# Substitutions in a minibinder against a streptococcal LytTr DNA-binding domain protein

The target is a LytTr DNA-binding domain protein from Streptococcus.

Target sequence: MKIYLLEDNPIQMGRLENAIAQELKTFGKNLSCVHSFDKPDQLLSAITSNISDQVFFLDIEIKGEKLKGLDIAKIIRGKNPYATIIFVATHSEYMPLVFDYQVSALDYIDKSLSEIEFRKKITRALAITMKPLGIENDEIFDFQTQHTAIRIPLNQVIYIETSPQKHYVILHGTNNQMTFRANLKDLEKASPSLVSCHRSYLINPYNIIRINKLKREVEMTNGSICPFSRTKAKMLMDTFNRRKLD

Starting binder: MSMSELIRRAGLYEFNPNARRALERVQEAERRGASRDEILHLAFRYGNAIQYVQPEAIKRFQKVFLEFLKQ

All structures and binding outcomes described here are computed rather than measured.

## p.Ala49Phe

With p.Ala49Phe, modelled binding to the target rises sharply. Ala49, in binder helix 3, has no stable target contact, whereas phenylalanine rests against target His172, probably because its ring spans a gap that a methyl group cannot. Binder Asn16 and Asn48 also gain hydrogen bonds to target Glu161 and the Ala105 backbone, respectively, although binder Arg20 loses a salt bridge. This mutant becomes the baseline.

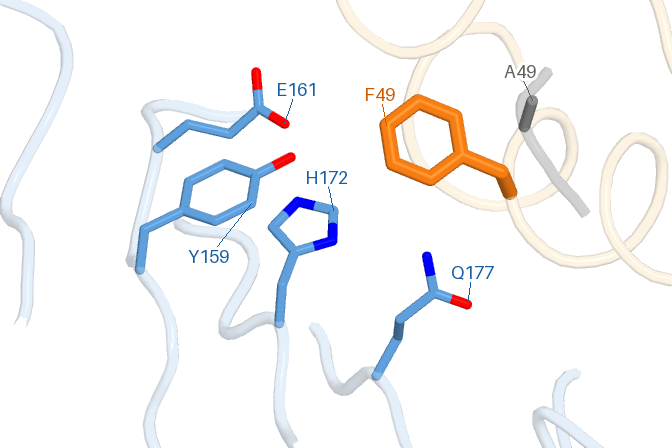
Binder p.Ala49Phe, with the old side chain gray, the new one orange, and target residues including Glu161 and His172 blue. Throughout, dashed lines are the polar contacts of just the one model drawn; the description keeps to bonds found in a majority of the models.

## p.Asn18Gln

As for p.Asn18Gln, the mutant is predicted to bind much worse. Asn18, in binder helix 2, hydrogen-bonds to target Tyr159 and the Ile225 backbone while lying against Ser224 and Ile225. Glutamine only grazes target Glu161 and Tyr201, suggesting that its extra methylene misplaces the amide. The baseline stands.

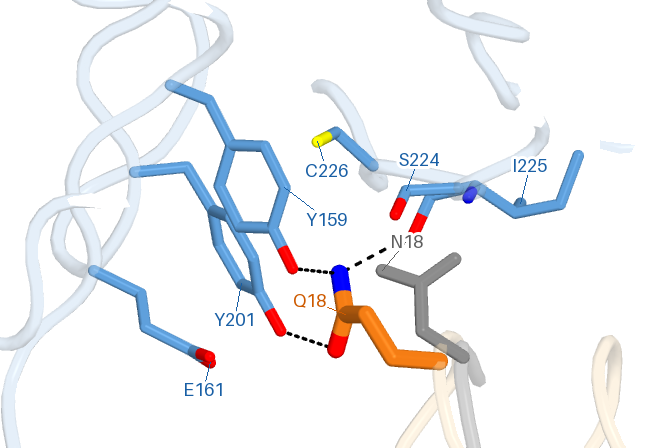
Binder p.Asn18Gln with target Tyr159, Glu161, Tyr201 and Ile225.

## p.Phe44Ile + p.Asn48Thr + p.Phe65Tyr

The combination p.Phe44Ile + p.Asn48Thr + p.Phe65Tyr greatly weakens the computed interaction. Binder Ile44 keeps target Met95 and Phe99 but loses the ring's contacts with Val98, Asp107 and Tyr108. Binder Thr48 lacks the hydrogen bond to target Ala105, while binder Tyr65 adds one to target His91. The helix 3 losses may outweigh that gain, and none of the substitutions is kept.

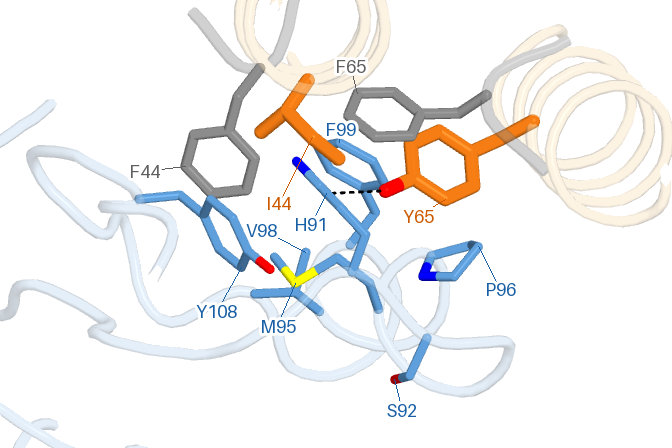
Binder p.Phe44Ile + p.Phe65Tyr with target His91, Met95, Phe99 and Tyr108.

## p.Gln62Ile

For p.Gln62Ile, predicted binding is about unchanged from the baseline, which is retained. In binder helix 4, Gln62 hydrogen-bonds to target Asp100 and the Pro96 backbone. Isoleucine cannot do so, but it stays against target Pro96 and also reaches Phe99, so nonpolar contact may offset the lost bonds.

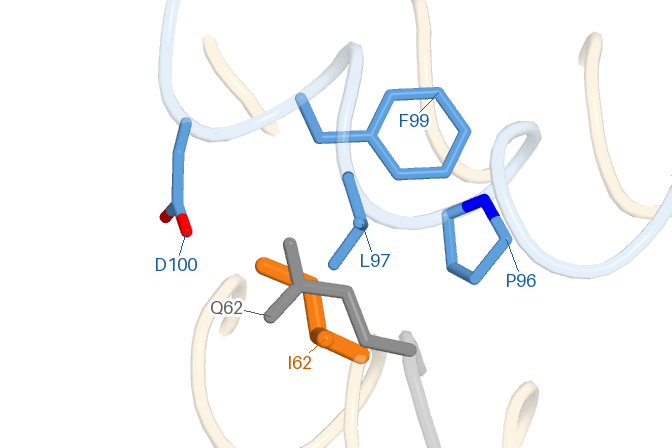
Binder p.Gln62Ile with target Pro96, Phe99 and Asp100.

## p.Asn18Gln + p.Asp37His + p.Leu66Glu

The mutant p.Asn18Gln + p.Asp37His + p.Leu66Glu is expected to bind less tightly and is discarded. Binder Gln18 here keeps the bond to target Ile225 but misses Tyr159. Binder His37 trades a salt bridge with target Lys121 for contact with Asp110 and Leu113, and binder Glu66 largely gives up leucine's packing against target Pro96. Any of these losses could contribute.

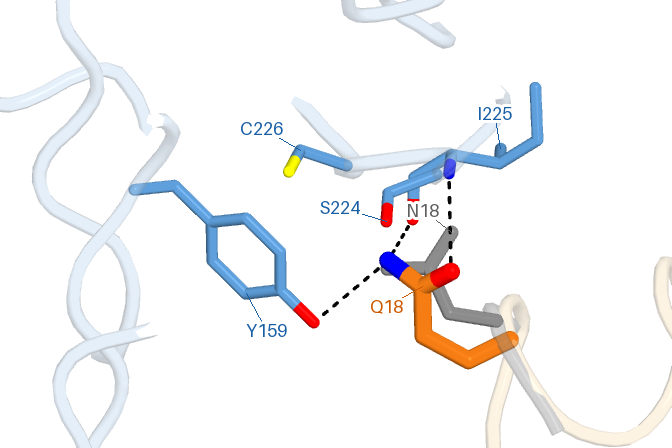
Binder p.Asn18Gln with target Tyr159, Ser224 and Ile225.

## p.Asn18Leu

With p.Asn18Leu, modelled binding drops steeply, and the baseline keeps Asn18. No reliable bound structure emerges, so the new contacts are unknown. Leucine is close to asparagine in size but its side chain cannot hydrogen-bond, suggesting that the bonds to target Tyr159 and Ile225 matter.

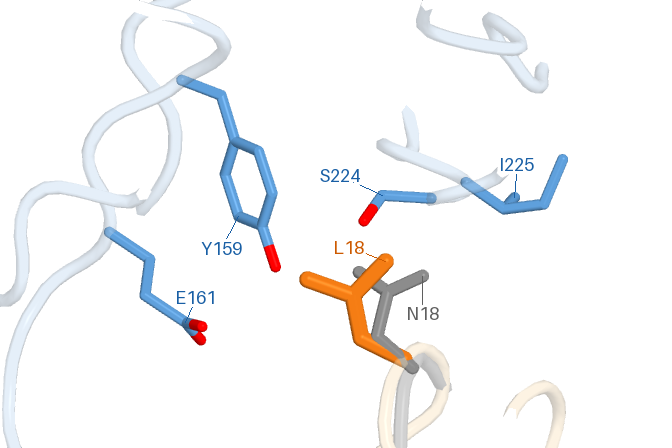
Binder p.Asn18Leu, overlaid on the baseline pose, with target Tyr159 and Ile225.

## p.Phe65Leu

As for p.Phe65Leu, the mutant is predicted to bind better and becomes the baseline. Phe65, in binder helix 4, contacts target Met95 and Pro96, whereas leucine contacts Pro96 and Phe99. Binder Leu69 now reaches target Pro96 too. The smaller side chain may let the helix settle more snugly on this nonpolar patch.

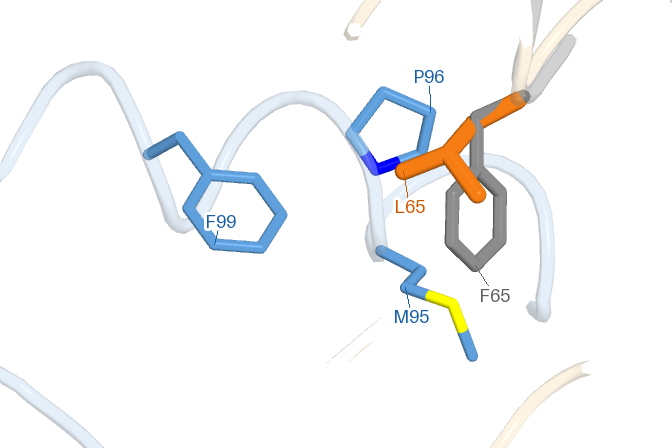
Binder p.Phe65Leu with target Met95, Pro96 and Phe99.

## p.Arg25Ala + p.Phe49Ser + p.Leu69Met

Together, p.Arg25Ala + p.Phe49Ser + p.Leu69Met weaken the predicted interaction severely. Binder Ala25 loses arginine's hydrogen bond to the target Gly223 backbone, and binder Ser49 no longer reaches target His172. Binder Met69 adds target Met95 to its contacts, apparently too little to offset the shortened side chains. The baseline is unchanged.

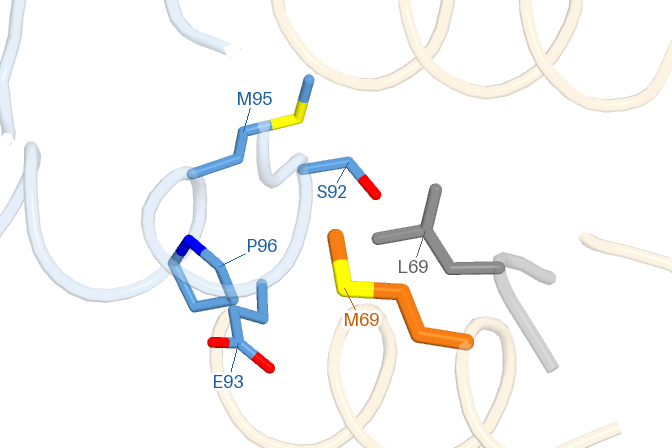
Binder p.Leu69Met with target Ser92, Met95 and Pro96.

## p.Asn18Met + p.His41Asn + p.Phe61Met

For p.Asn18Met + p.His41Asn + p.Phe61Met, computed binding falls far below the baseline, which stays. The mutant cannot be placed on the target with confidence. The substitutions remove the binder's Asn18 amide, the histidine that bonds to target Asp107 and a ring lying on target Phe99, but their effects cannot be separated.

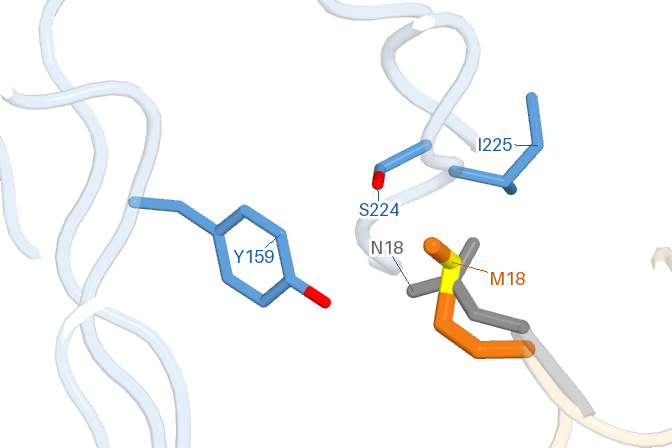
Binder p.Asn18Met, overlaid on the baseline pose, with target Tyr159, Ser224 and Ile225.

## p.Leu65Tyr

The substitution p.Leu65Tyr is expected to leave binding much weaker and is not kept. Tyrosine contacts target Met95 and Pro96 in place of Pro96 and Phe99, and binder Leu40 loses target Met95. Leucine fares better here than either aromatic residue, so bulk may be unfavorable, and the hydroxyl may suit this nonpolar surface poorly.

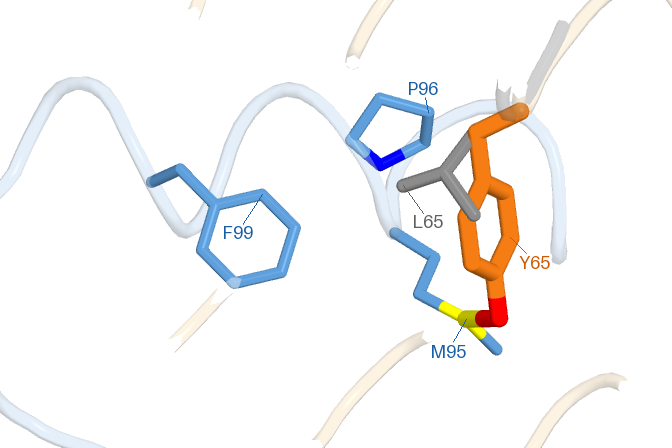
Binder p.Leu65Tyr with target Met95, Pro96 and Phe99.

## p.Phe44Met + p.Gly47Phe + p.Ile58Met

With p.Phe44Met + p.Gly47Phe + p.Ile58Met, modelled binding drops sharply, and the baseline stands. The bound arrangement is too uncertain to assign contacts. In the baseline, Phe44 and Ile58 press against target Phe99 and Gly47 lies just beside it. Removing the ring at binder position 44 or crowding position 47 could each disturb this fit.

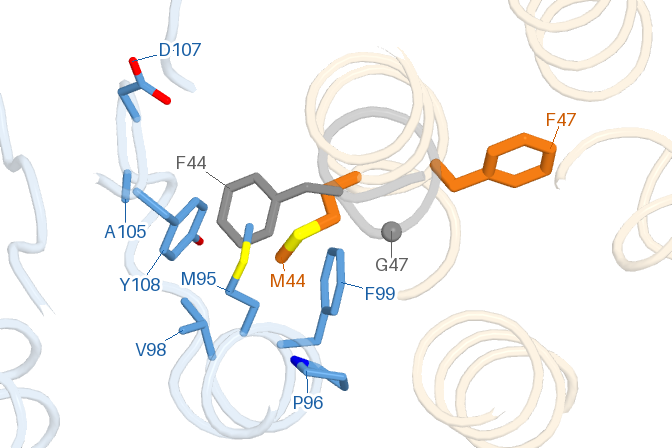
Binder p.Phe44Met + p.Gly47Phe with target Met95, Val98, Phe99 and Tyr108.

## p.Asn18Gln + p.Arg36Lys + p.Phe49Ile

As for p.Asn18Gln + p.Arg36Lys + p.Phe49Ile, predicted binding ends up far worse, and the mutant is set aside. Binder Gln18 hydrogen-bonds to target Tyr201 instead of Tyr159, and binder Ile49 loses target His172. Binder position 36 has no lasting contact with either side chain, making the other substitutions the likelier causes.

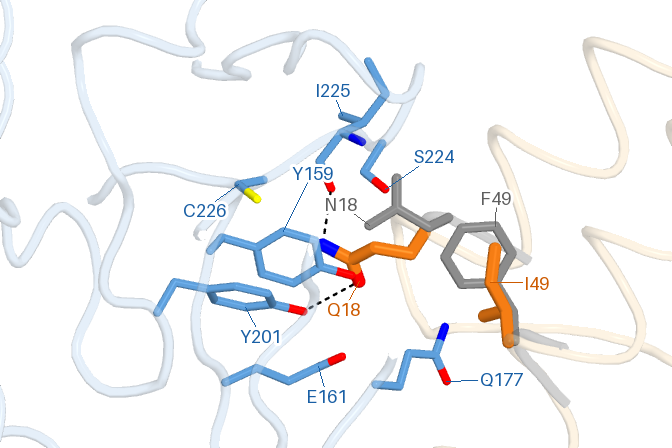
Binder p.Asn18Gln + p.Phe49Ile with target Tyr159, Tyr201 and Ile225.

## p.Arg45Ile + p.Ala57Gln + p.Leu69Ile

The combination p.Arg45Ile + p.Ala57Gln + p.Leu69Ile strengthens the computed interaction and becomes the baseline. Binder Arg45 only brushes target Leu106 and Asn222, and neither Ile45 nor either residue at binder position 57 makes a stable contact. Binder Ile69 keeps leucine's contacts with target Ser92 and Pro96. Elsewhere, binder Gln62 gains target Phe99, binder Leu66 gains target Glu93, and binder Leu65 moves from target Phe99 to Met95. Helix 4 may sit better, but the contacts do not identify a responsible substitution.

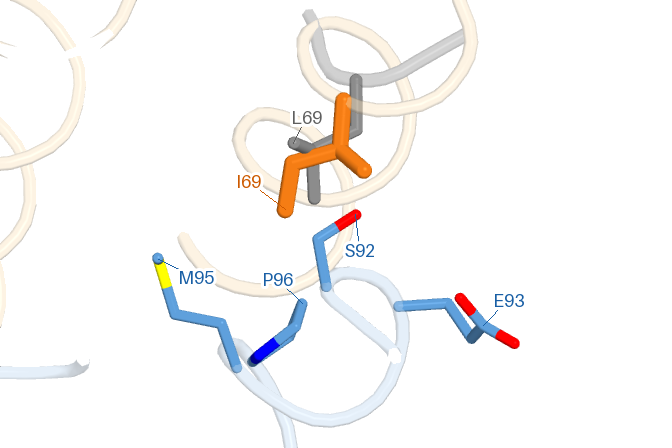
Binder p.Leu69Ile with target Ser92, Glu93 and Pro96.

## p.Arg25Tyr + p.Asn48Pro + p.Leu66Arg

For p.Arg25Tyr + p.Asn48Pro + p.Leu66Arg, predicted binding is greatly weakened, and the baseline is retained. Binder positions 25 and 48 lose their hydrogen bonds to the target backbone at Gly223 and Ala105, respectively. Binder Arg66 keeps target Pro96 but loses Glu93. Proline, lacking a backbone amide hydrogen, may also distort binder helix 3.

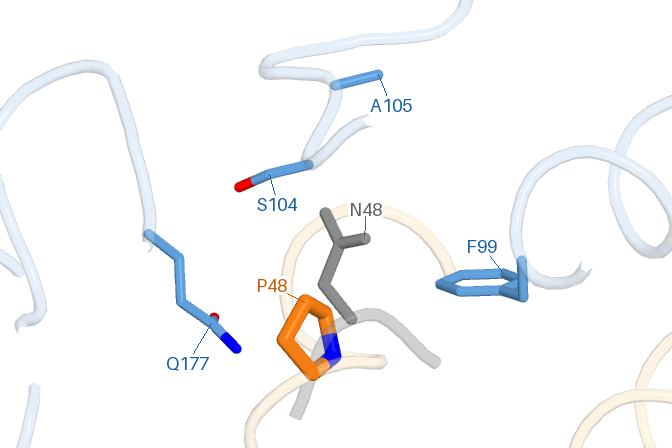
Binder p.Asn48Pro with target Phe99, Ala105 and Gln177.

## p.His41Arg + p.Lys59Arg + p.Gln62Lys

The mutant p.His41Arg + p.Lys59Arg + p.Gln62Lys is expected to bind far less tightly and is dropped. Binder Arg41 loses the hydrogen bond to target Asp107 and brings positive charge near target Lys121 and Arg124, where repulsion is likely. The salt bridge with target Asp100 passes from binder position 59 to Lys62, which lacks glutamine's bond to the target Pro96 backbone.

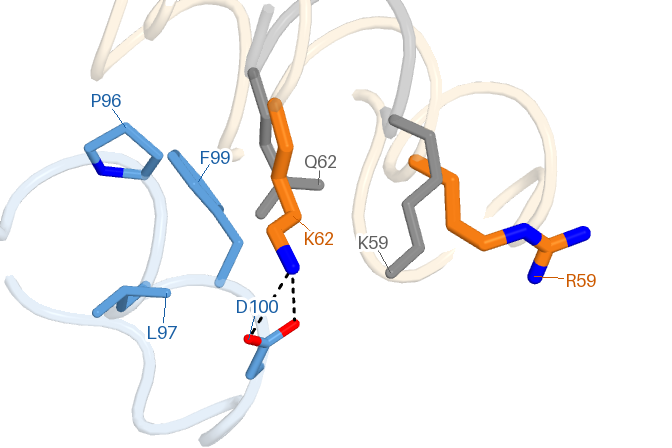
Binder p.Lys59Arg + p.Gln62Lys with target Pro96, Phe99 and Asp100.

## p.Phe49Glu + p.Tyr52Glu + p.Val53Thr

With p.Phe49Glu + p.Tyr52Glu + p.Val53Thr, modelled binding falls steeply. Binder Glu49 loses target His172 and sits near the similarly charged target Glu161. Binder Glu52 hydrogen-bonds to target Ser104 and Thr179 but gives up tyrosine's bond to the Gln102 backbone and its packing against Ile170 and Gln177. Binder position 53 remains marginal. This surface appears to suit rings better than acids, and the baseline stands.

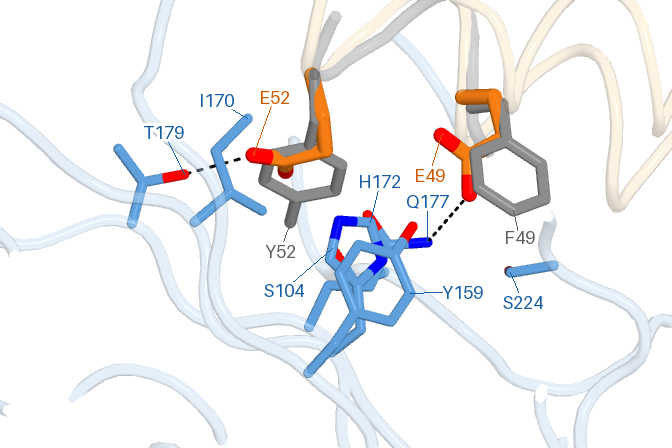
Binder p.Phe49Glu + p.Tyr52Glu with target Ser104, Ile170, His172 and Thr179.

## p.His41Ile

As for p.His41Ile, the mutant is predicted to bind worse and is not carried forward. Isoleucine in binder helix 3 still touches target Asp107 but cannot hydrogen-bond to it as histidine does, which probably accounts for the decline.

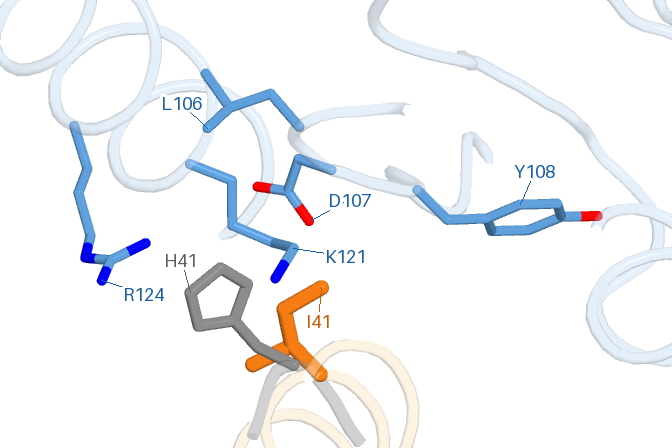
Binder p.His41Ile with target Asp107, Lys121 and Arg124.

## p.Arg21Ser

The substitution p.Arg21Ser leaves the computed interaction about the same, and the baseline keeps Arg21. In binder helix 2, arginine bonds to the target Gly223 backbone and lies against Ile225, whereas serine only skims Ile225. These contacts appear dispensable, perhaps because binder Arg25 also bonds to target Gly223.

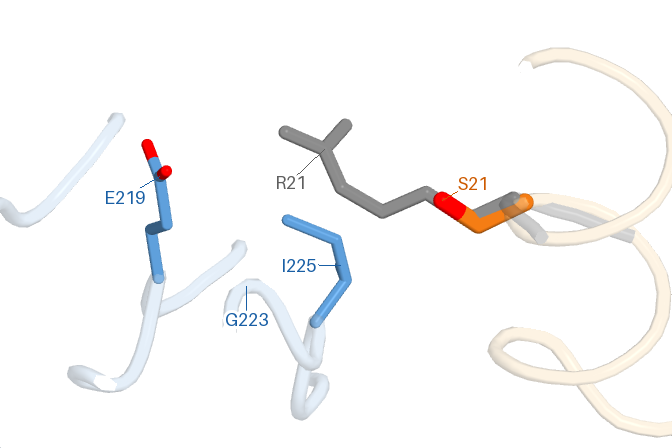
Binder p.Arg21Ser with target Glu219, Gly223 and Ile225.

## p.Arg45Ile + p.Ala49Phe + p.Ala57Gln + p.Phe65Leu + p.Leu69Ile

The best design carries these five substitutions. It is predicted to bind far better than the starting binder, and its interface is modelled with confidence.

Final binder: MSMSELIRRAGLYEFNPNARRALERVQEAERRGASRDEILHLAFIYGNFIQYVQPEQIKRFQKVLLEFIKQ

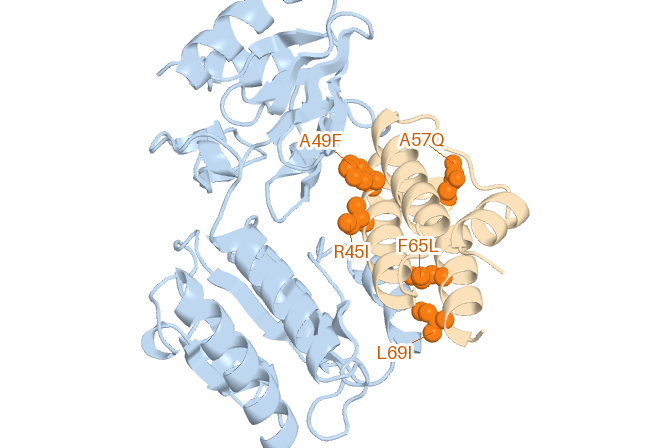
The final complex, with the target pale blue, the binder pale orange, and side chains that differ from the start as orange spheres.

The predictions favor nonpolar cover over target Met95, Pro96 and Phe99, supplied by binder Phe44, Ile58, Phe61, Leu65, Leu66 and Ile69. They also favor aromatic side chains at binder positions 49 and 52, facing target His172 and Ile170. Single substitutions directly support Phe49 and Leu65, as well as the hydrogen bonds from binder Asn18 to target Tyr159 and Ile225 and from binder His41 to target Asp107. Support for binder Arg25, Phe44, Asn48 and Tyr52 is less certain because they change only in combinations. Binder positions 21 and 62 tolerate serine and isoleucine, respectively.

On the binder, the predictions disfavor a longer or nonpolar residue at position 18, isoleucine at 41 and an aromatic ring at 65. The combined mutants also argue against proline at 48, positive charge at 41 beside target Lys121 and Arg124, and negative charge at 49 beside target Glu161.